A tryptophan at the very end of the target chain lay between the first and third helices of an 82-residue minibinder. The target was a transcriptional regulator-like protein from Metallosphaera. Every structure and outcome here was a model's prediction, untested by experiment.

Target sequence: MERDSRKLIIPCESAMRDVIPAIKAILVDQLVKDGISQSKAAALLGITPAEVSYYLKGKRADGKYKQVLEKDEEFMEMIAQYATRLTDADQINICPICSLARKKLGIMDYTCPYDW

Starting binder, the first working design: SHPAAIKAAMKEAHRLVSEELRRRQLEISPSELGRLVRATVGRVLRERGIVVTDGELTEASFDVQIHVTIWLADAREEKARQ

Predicted structure:
């Protein structure tokens, strides 16, 4: 299904399949690079330690999307800021970084309410 | 807390940053952009009398930087076609 004809658009459903796993993989990499243990990274991201291990081994995300995003300086600047905010006590919303990721990946099939 | 007013201030900050970036020929590093965005969002909020926490300022600034970054990619592509 290249360009589907769905009447109902659920933007996050598509993103959860491919874009968000790539973002999570990059966030796991960044947190570990910043000295955060795998167990703490799991807690911060709301995932299990087994899932963190799978991300680090490249078993959880589309490697092509991850490779494109992690080479983009603008995206990685925002990832670094995101990782810093995650280690604080604040809740943070993934939607801004998801919007940027979709832009960088050329995945603009629909308008997310967060895109203004 | 004034969600609609903060959103309006964020849109104005986006406009102001975009104008400044055009004066800079669309040239800026991501880290300098972050500083420009945070300064601009903070200024607009103060001018409008909107009191926010540091966390609210950080969240608003992050969102504005994302939107400006997306705008900037489009603006640079448009310039390259001229």
């Amino acid at each position: 299904m290249e360009r589907d004809s769905r009447k109902l658009i659920i933007p996050c459903e598509s993103a959860m399949r491919d874009v968000i796993p790539a973002i999570k993989a990059i966030l796991v990499d960044q947190l570990v690079k910043d000295g955060i243990s795998q167990s703490k990274a799991a807690a911060l991201l709301g995932i299990t330690p087994a899932e963190v291990s799978y991300y680090l081994k490249g078993k959880r995300a589309d490697g092509k999307y991850k490779q494109v995003l992690e080479k983009d300086e603008e995206f990685m600047e925002m990832i670094a800021q995101y990782a810093t905010r995650l280690t604080d006590a604040d809740q943070i919303n993934i939607c801004p970084i998801c919007s940027l990721a979709r832009k960088k990946l050329g995945i603009m099939d629909y308008t997310c309410p967060y895109d203004w | 807390s004034h969600p609609a007013a903060i959103k309006a201030a964020m849109k104005e900050a986006h406009r102001l940053v975009s104008e400044e970036l055009r004066r800079r020929q669309l040239e800026i590093s991501p880290s300098e952009l972050g500083r420009l965005v945070r300064a601009t969002v903070g200024r607009v909020l103060r001018e409008r009398g909107i009191v926010v926490t540091d966390g609210e300022l950080t969240e608003a600034s992050f969102d504005v930087q994302i939107h400006v970054t997306i705008w900037l990619a489009d603006a640079r592509e448009e310039k390259a076609r001229q």

## Mutant 1: H67I

The binder's H67, on helix 3, rested against that tryptophan, target W116, and hydrogen-bonded to it. H67I amounted to a major downgrade in predicted binding. No reliable pose emerged, but isoleucine has neither a flat ring nor side-chain hydrogen bonding, and either may have been missed.

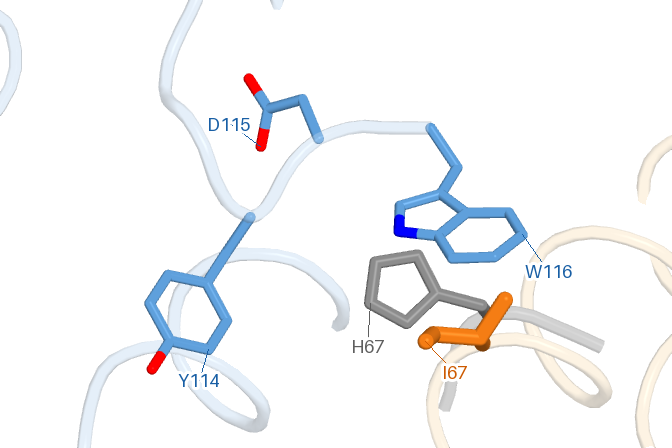
H67I beside target Y114, D115 and W116, with the old side chain gray, the new one orange and target residues blue. Only one of the repeated predictions is pictured each time, with dashes for its possible hydrogen bonds; the text goes by what most predictions agree on, which may be fewer bonds.

## Mutant 2: F62R

F62, on helix 3, sat among target M78, Q81, Y82 and P96. My read on F62R was a large loss in predicted affinity. The mutant could not be placed with confidence; a charge probably suited this largely nonpolar patch poorly.

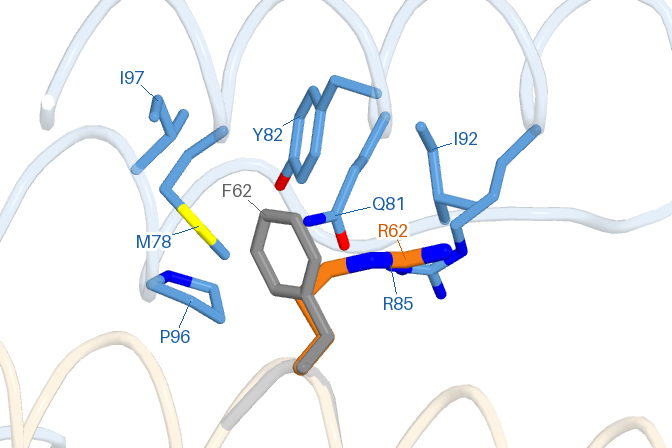
F62R laid onto the earlier design's pose, among target M78, Q81, Y82, R85 and P96.

## Mutant 3: Q65R

Q65, on helix 3, touched target M78 and hydrogen-bonded to target Q81. With Q65R built in, the binder was predicted to be a looser partner. Its placement was uncertain, though arginine was plausibly a poor substitute for a shorter, neutral amide.

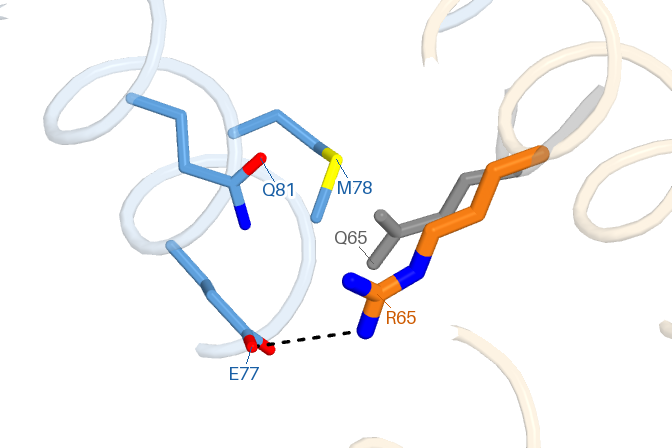
Q65R near target E77, M78 and Q81.

## Mutant 4: Q65M

Methionine replaced the same glutamine beside target M78 and Q81. All told, Q65M was predicted to bind far more weakly. There was no dependable pose, but the failure of a similarly sized nonpolar side chain suggested that the amide's hydrogen bond mattered.

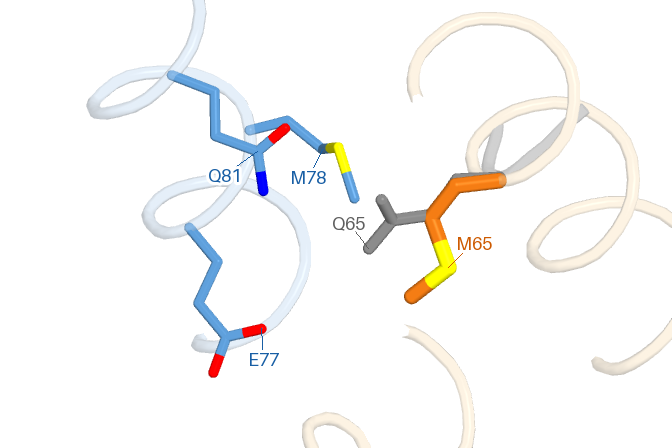
Q65M near target E77, M78 and Q81.

## Mutant 5: S31K

S31, on helix 2, only grazed target E77. S31K counted as a major upgrade in predicted binding and entered the working design. The lysine formed a salt bridge with E77, apparently supplying the reach and positive charge that serine lacked beside this acidic stretch.

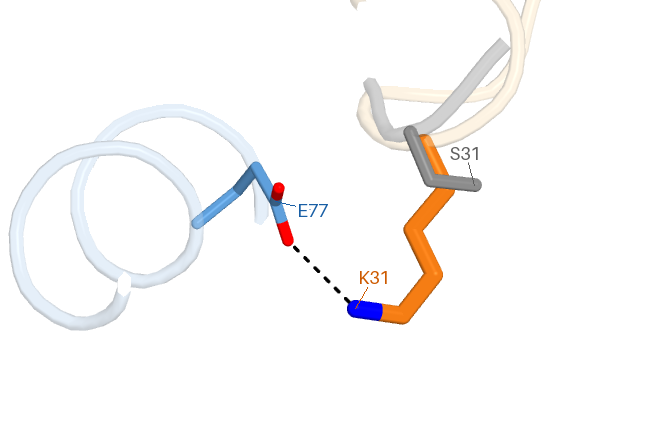
S31K facing target E77.

## Mutant 6: F62Y

This replacement added a hydroxyl to a ring that now contacted target M78, Q81, Y82, R85 and P96. I read F62Y as a steep drop in computed affinity. The model found no trustworthy pose; perhaps the site could not accommodate a polar tip on a rigid ring.

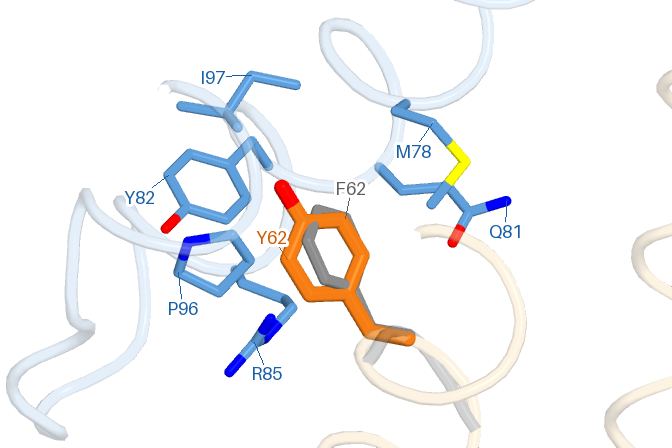
F62Y laid onto the earlier design's pose, among target M78, Q81, Y82, R85 and P96.

## Mutant 7: A73Q

A73, late in helix 3, scarcely reached target K103. Given A73Q, the target was expected to find the binder a tighter partner, and the working design became S31K+A73Q. Glutamine lay against target K103 and hydrogen-bonded to target K104, so a longer polar side chain probably bridged a gap.

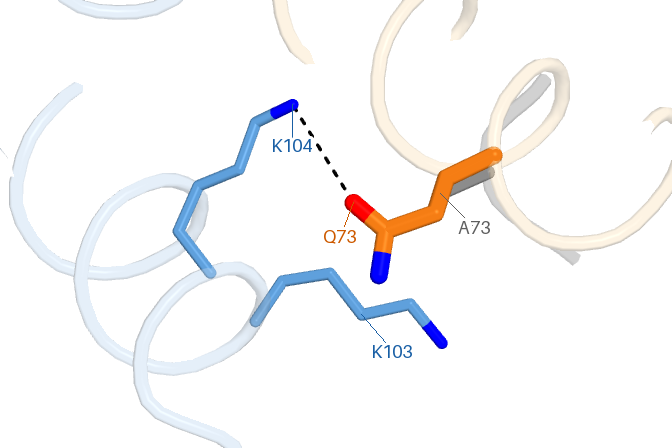
A73Q beside target K103 and K104.

## Mutant 8: I70V

I70, on helix 3, nestled against target S99, L100 and K103. Overall, I70V bound more weakly in the model. Valine kept L100 and K103 but lost S99, suggesting that a side chain shorter by one carbon underfilled the space.

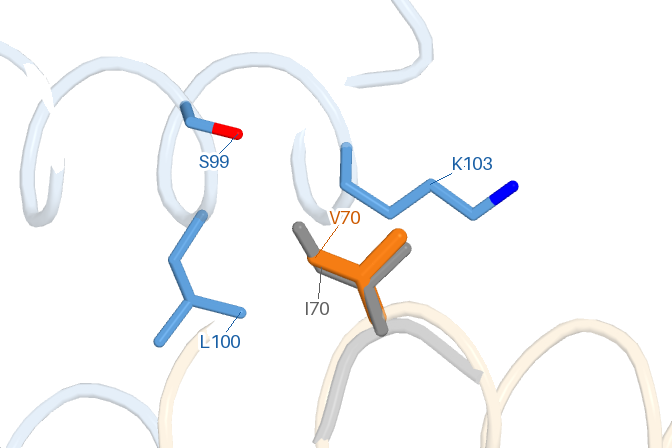
I70V against target S99, L100 and K103.

## Mutant 9: P30R

P30, on helix 2, leaned on target E73, E74 and E77. P30R was a severe downgrade in predicted binding. Arginine made salt bridges to target E73 and E77, but binder K31 lost its own bridge to E77, binder T58 left target R85, and binder Q65 lost its hydrogen bond to target Q81. Competition with K31, or the loss of proline's rigidity, may have shifted the binder.

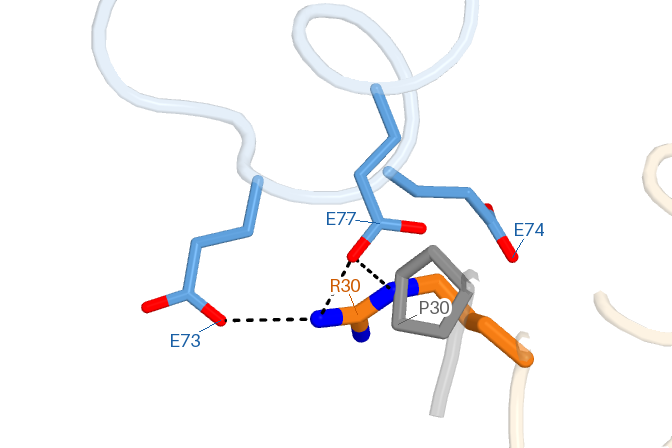
P30R facing target E73, E74 and E77.

## Mutant 10: F62M

Methionine replaced the ring lying among target M78, Q81, Y82, R85 and P96. My read on F62M was a gain in predicted affinity, and it joined S31K+A73Q in the working design. M62 kept all those neighbors except P96, which binder D63 picked up, while binder E59 gained packing and a salt bridge with target R85. A flexible nonpolar chain may have let helix 3 settle better.

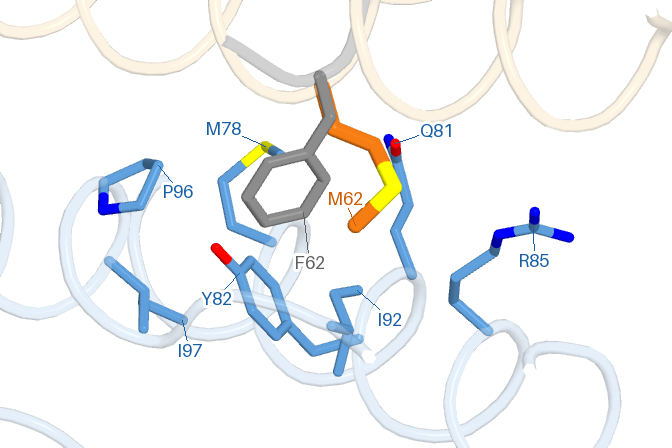
F62M among target M78, Q81, Y82, R85 and P96.

## Mutant 11: I66M

I66, midway along helix 3, met the hydrophobic target residues M78, P96, I97 and L100. Carrying I66M, the binder was modelled as a looser partner. Methionine kept these and added target Y82, but binder H67 lost a hydrogen bond to the backbone of target Y114. The longer chain perhaps nudged the helix out of position.

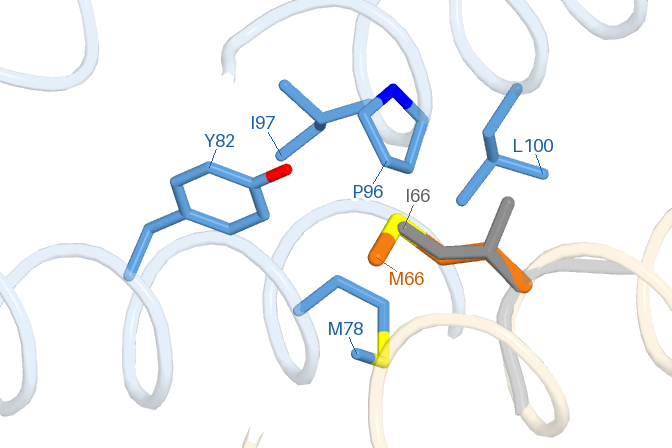
I66M among target M78, Y82, P96, I97 and L100.

## Mutant 12: D63L

D63, on helix 3, touched target P96 and W116 and hydrogen-bonded to the latter. Altogether, D63L was predicted to bind more weakly. Leucine retained only P96. Binder Q73 gained a hydrogen bond to the backbone of target K103, but binder E59 and I66 lost some packing, and binder H67 lost its bond to target Y114. Aspartate probably helped hold the target's tail.

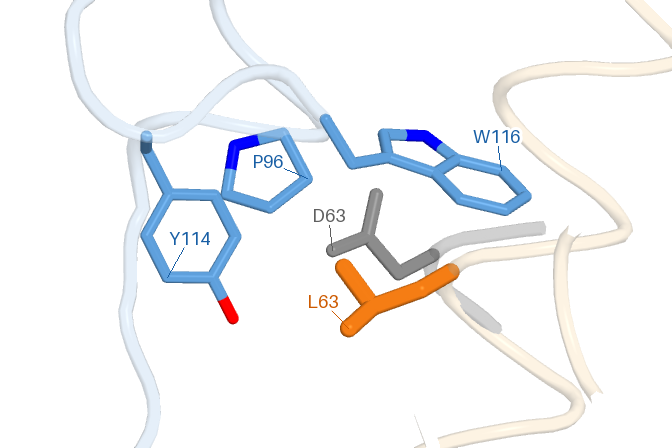
D63L near target P96, Y114 and W116.

## Mutant 13: H14L

H14, on helix 1, lay against target W116. H14L was roughly neutral for predicted binding and was not carried forward. Leucine also touched W116, although binder H67 lost its bond to the target Y114 backbone. Simple packing seemed sufficient at position 14.

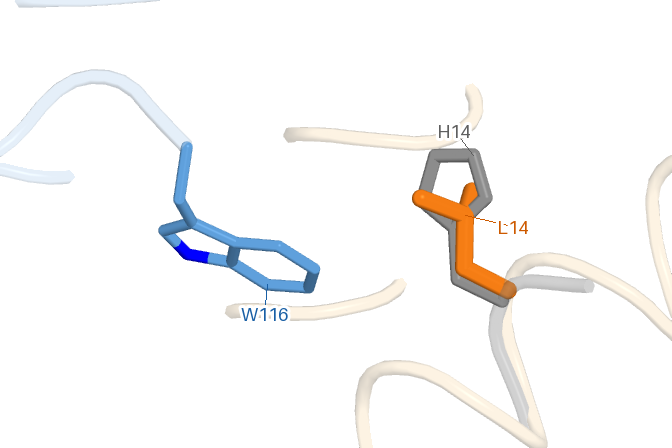
H14L against target W116.

## Mutant 14: I70V

The isoleucine touching target S99, L100 and K103 was shortened again, now with F62M present. I read I70V here as a large loss in computed affinity. Valine again missed S99, and binder D63 also parted from target P96. That contact had arrived with F62M, which might explain the greater cost.

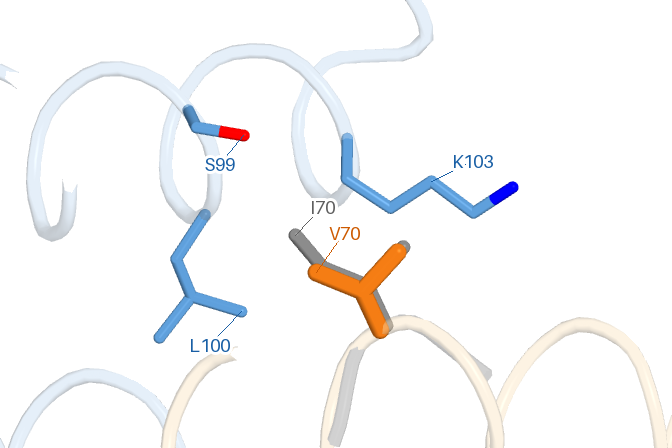
I70V beside target S99, L100 and K103.

## Mutant 15: I70F

An aromatic ring replaced the same isoleucine against target S99, L100 and K103. With I70F installed, the target was expected to find a much looser partner. Phenylalanine kept those neighbors, but binder D63 lost target P96 and binder I66 lost target I97. The added bulk may have propped the helix away.

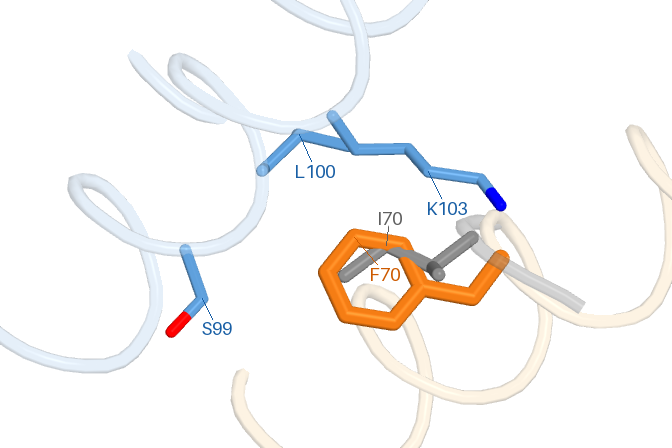
I70F against target S99, L100 and K103.

## Mutant 16: D63P

Proline replaced the aspartate that contacted target P96 and W116. All told, D63P bound far more weakly in the model. No convincing pose appeared. Besides removing the carboxylate, proline probably distorted helix 3, since it cannot donate a backbone hydrogen bond.

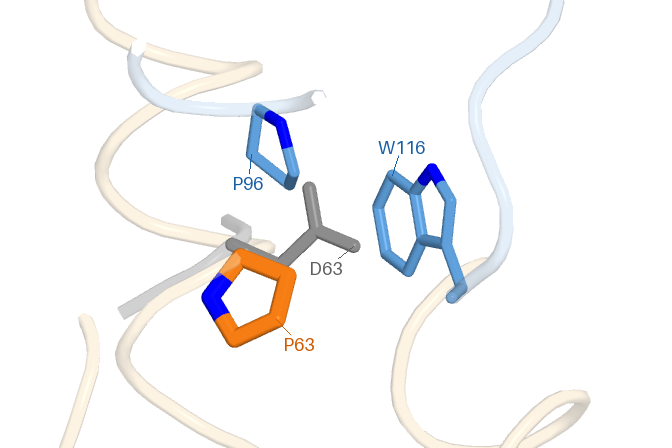
D63P near target P96 and W116.

## Mutant 17: Q65H

Q65 still touched target M78 and hydrogen-bonded to target Q81. Q65H amounted to a major downgrade in predicted binding. Histidine kept M78 but lost the bond. Binder K11 and P30 also lost their packing with target W116 and E77, respectively, and binder D63 lost its bond to W116. The ring apparently could not reproduce glutamine's geometry.

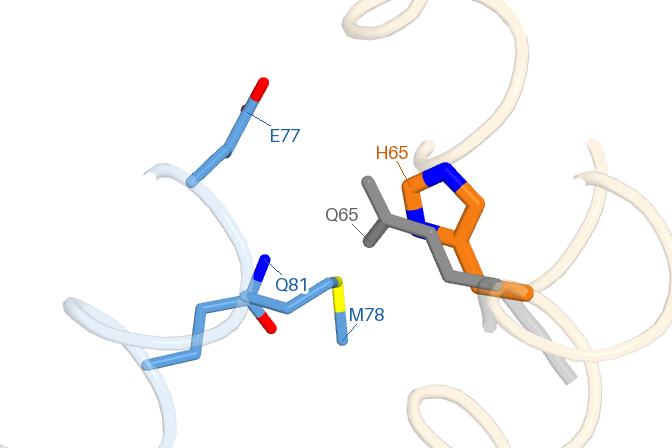
Q65H near target E77, M78 and Q81.

## What the predictions favored

The best design was S31K+F62M+A73Q, with a confidently modelled interface and far better predicted binding than the start.

Final sequence: SHPAAIKAAMKEAHRLVSEELRRRQLEISPKELGRLVRATVGRVLRERGIVVTDGELTEASMDVQIHVTIWLQDAREEKARQ

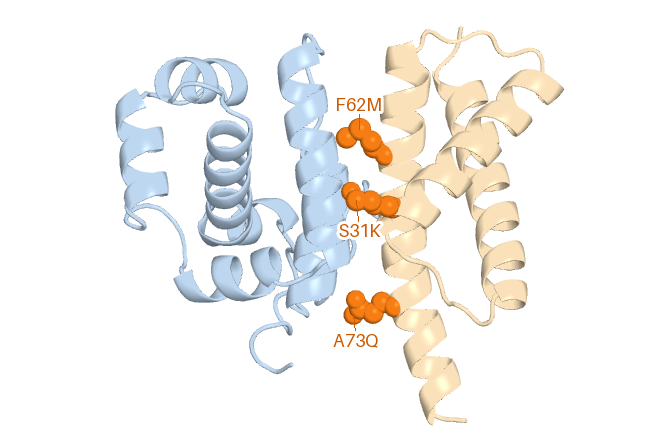
The final complex, with the target pale blue, the binder pale orange and side chains that differ from the start as orange spheres.

Binder helix 3 carried most of the interface. Along the target surface from M78 to L100, the predictions favored closely fitted nonpolar side chains: methionine ahead of phenylalanine at 62, and isoleucine at 66 and 70. They also favored specific hydrogen-bonding partners, with binder Q65 for target Q81, and binder D63 and H67 for the target's tail. Helix 1 added packing around target W116, where position 14 accepted histidine or leucine.

At the edges, the predictions favored lysine at 31 opposite target E77, proline kept at 30, and glutamine at 73 against target K103, although its hydrogen bond to target K104 was absent from the final model. Binder E59, D74 and R76, never varied, paired with the opposite charges of target R85, K103 and E74.

The predictions argued against arginine or tyrosine at 62, methionine at 66, a smaller or bulkier residue at 70, and giving up the hydrogen bonds at 63, 65 or 67. They also disfavored arginine at 30, whose new salt bridges came at the expense of contacts already in place.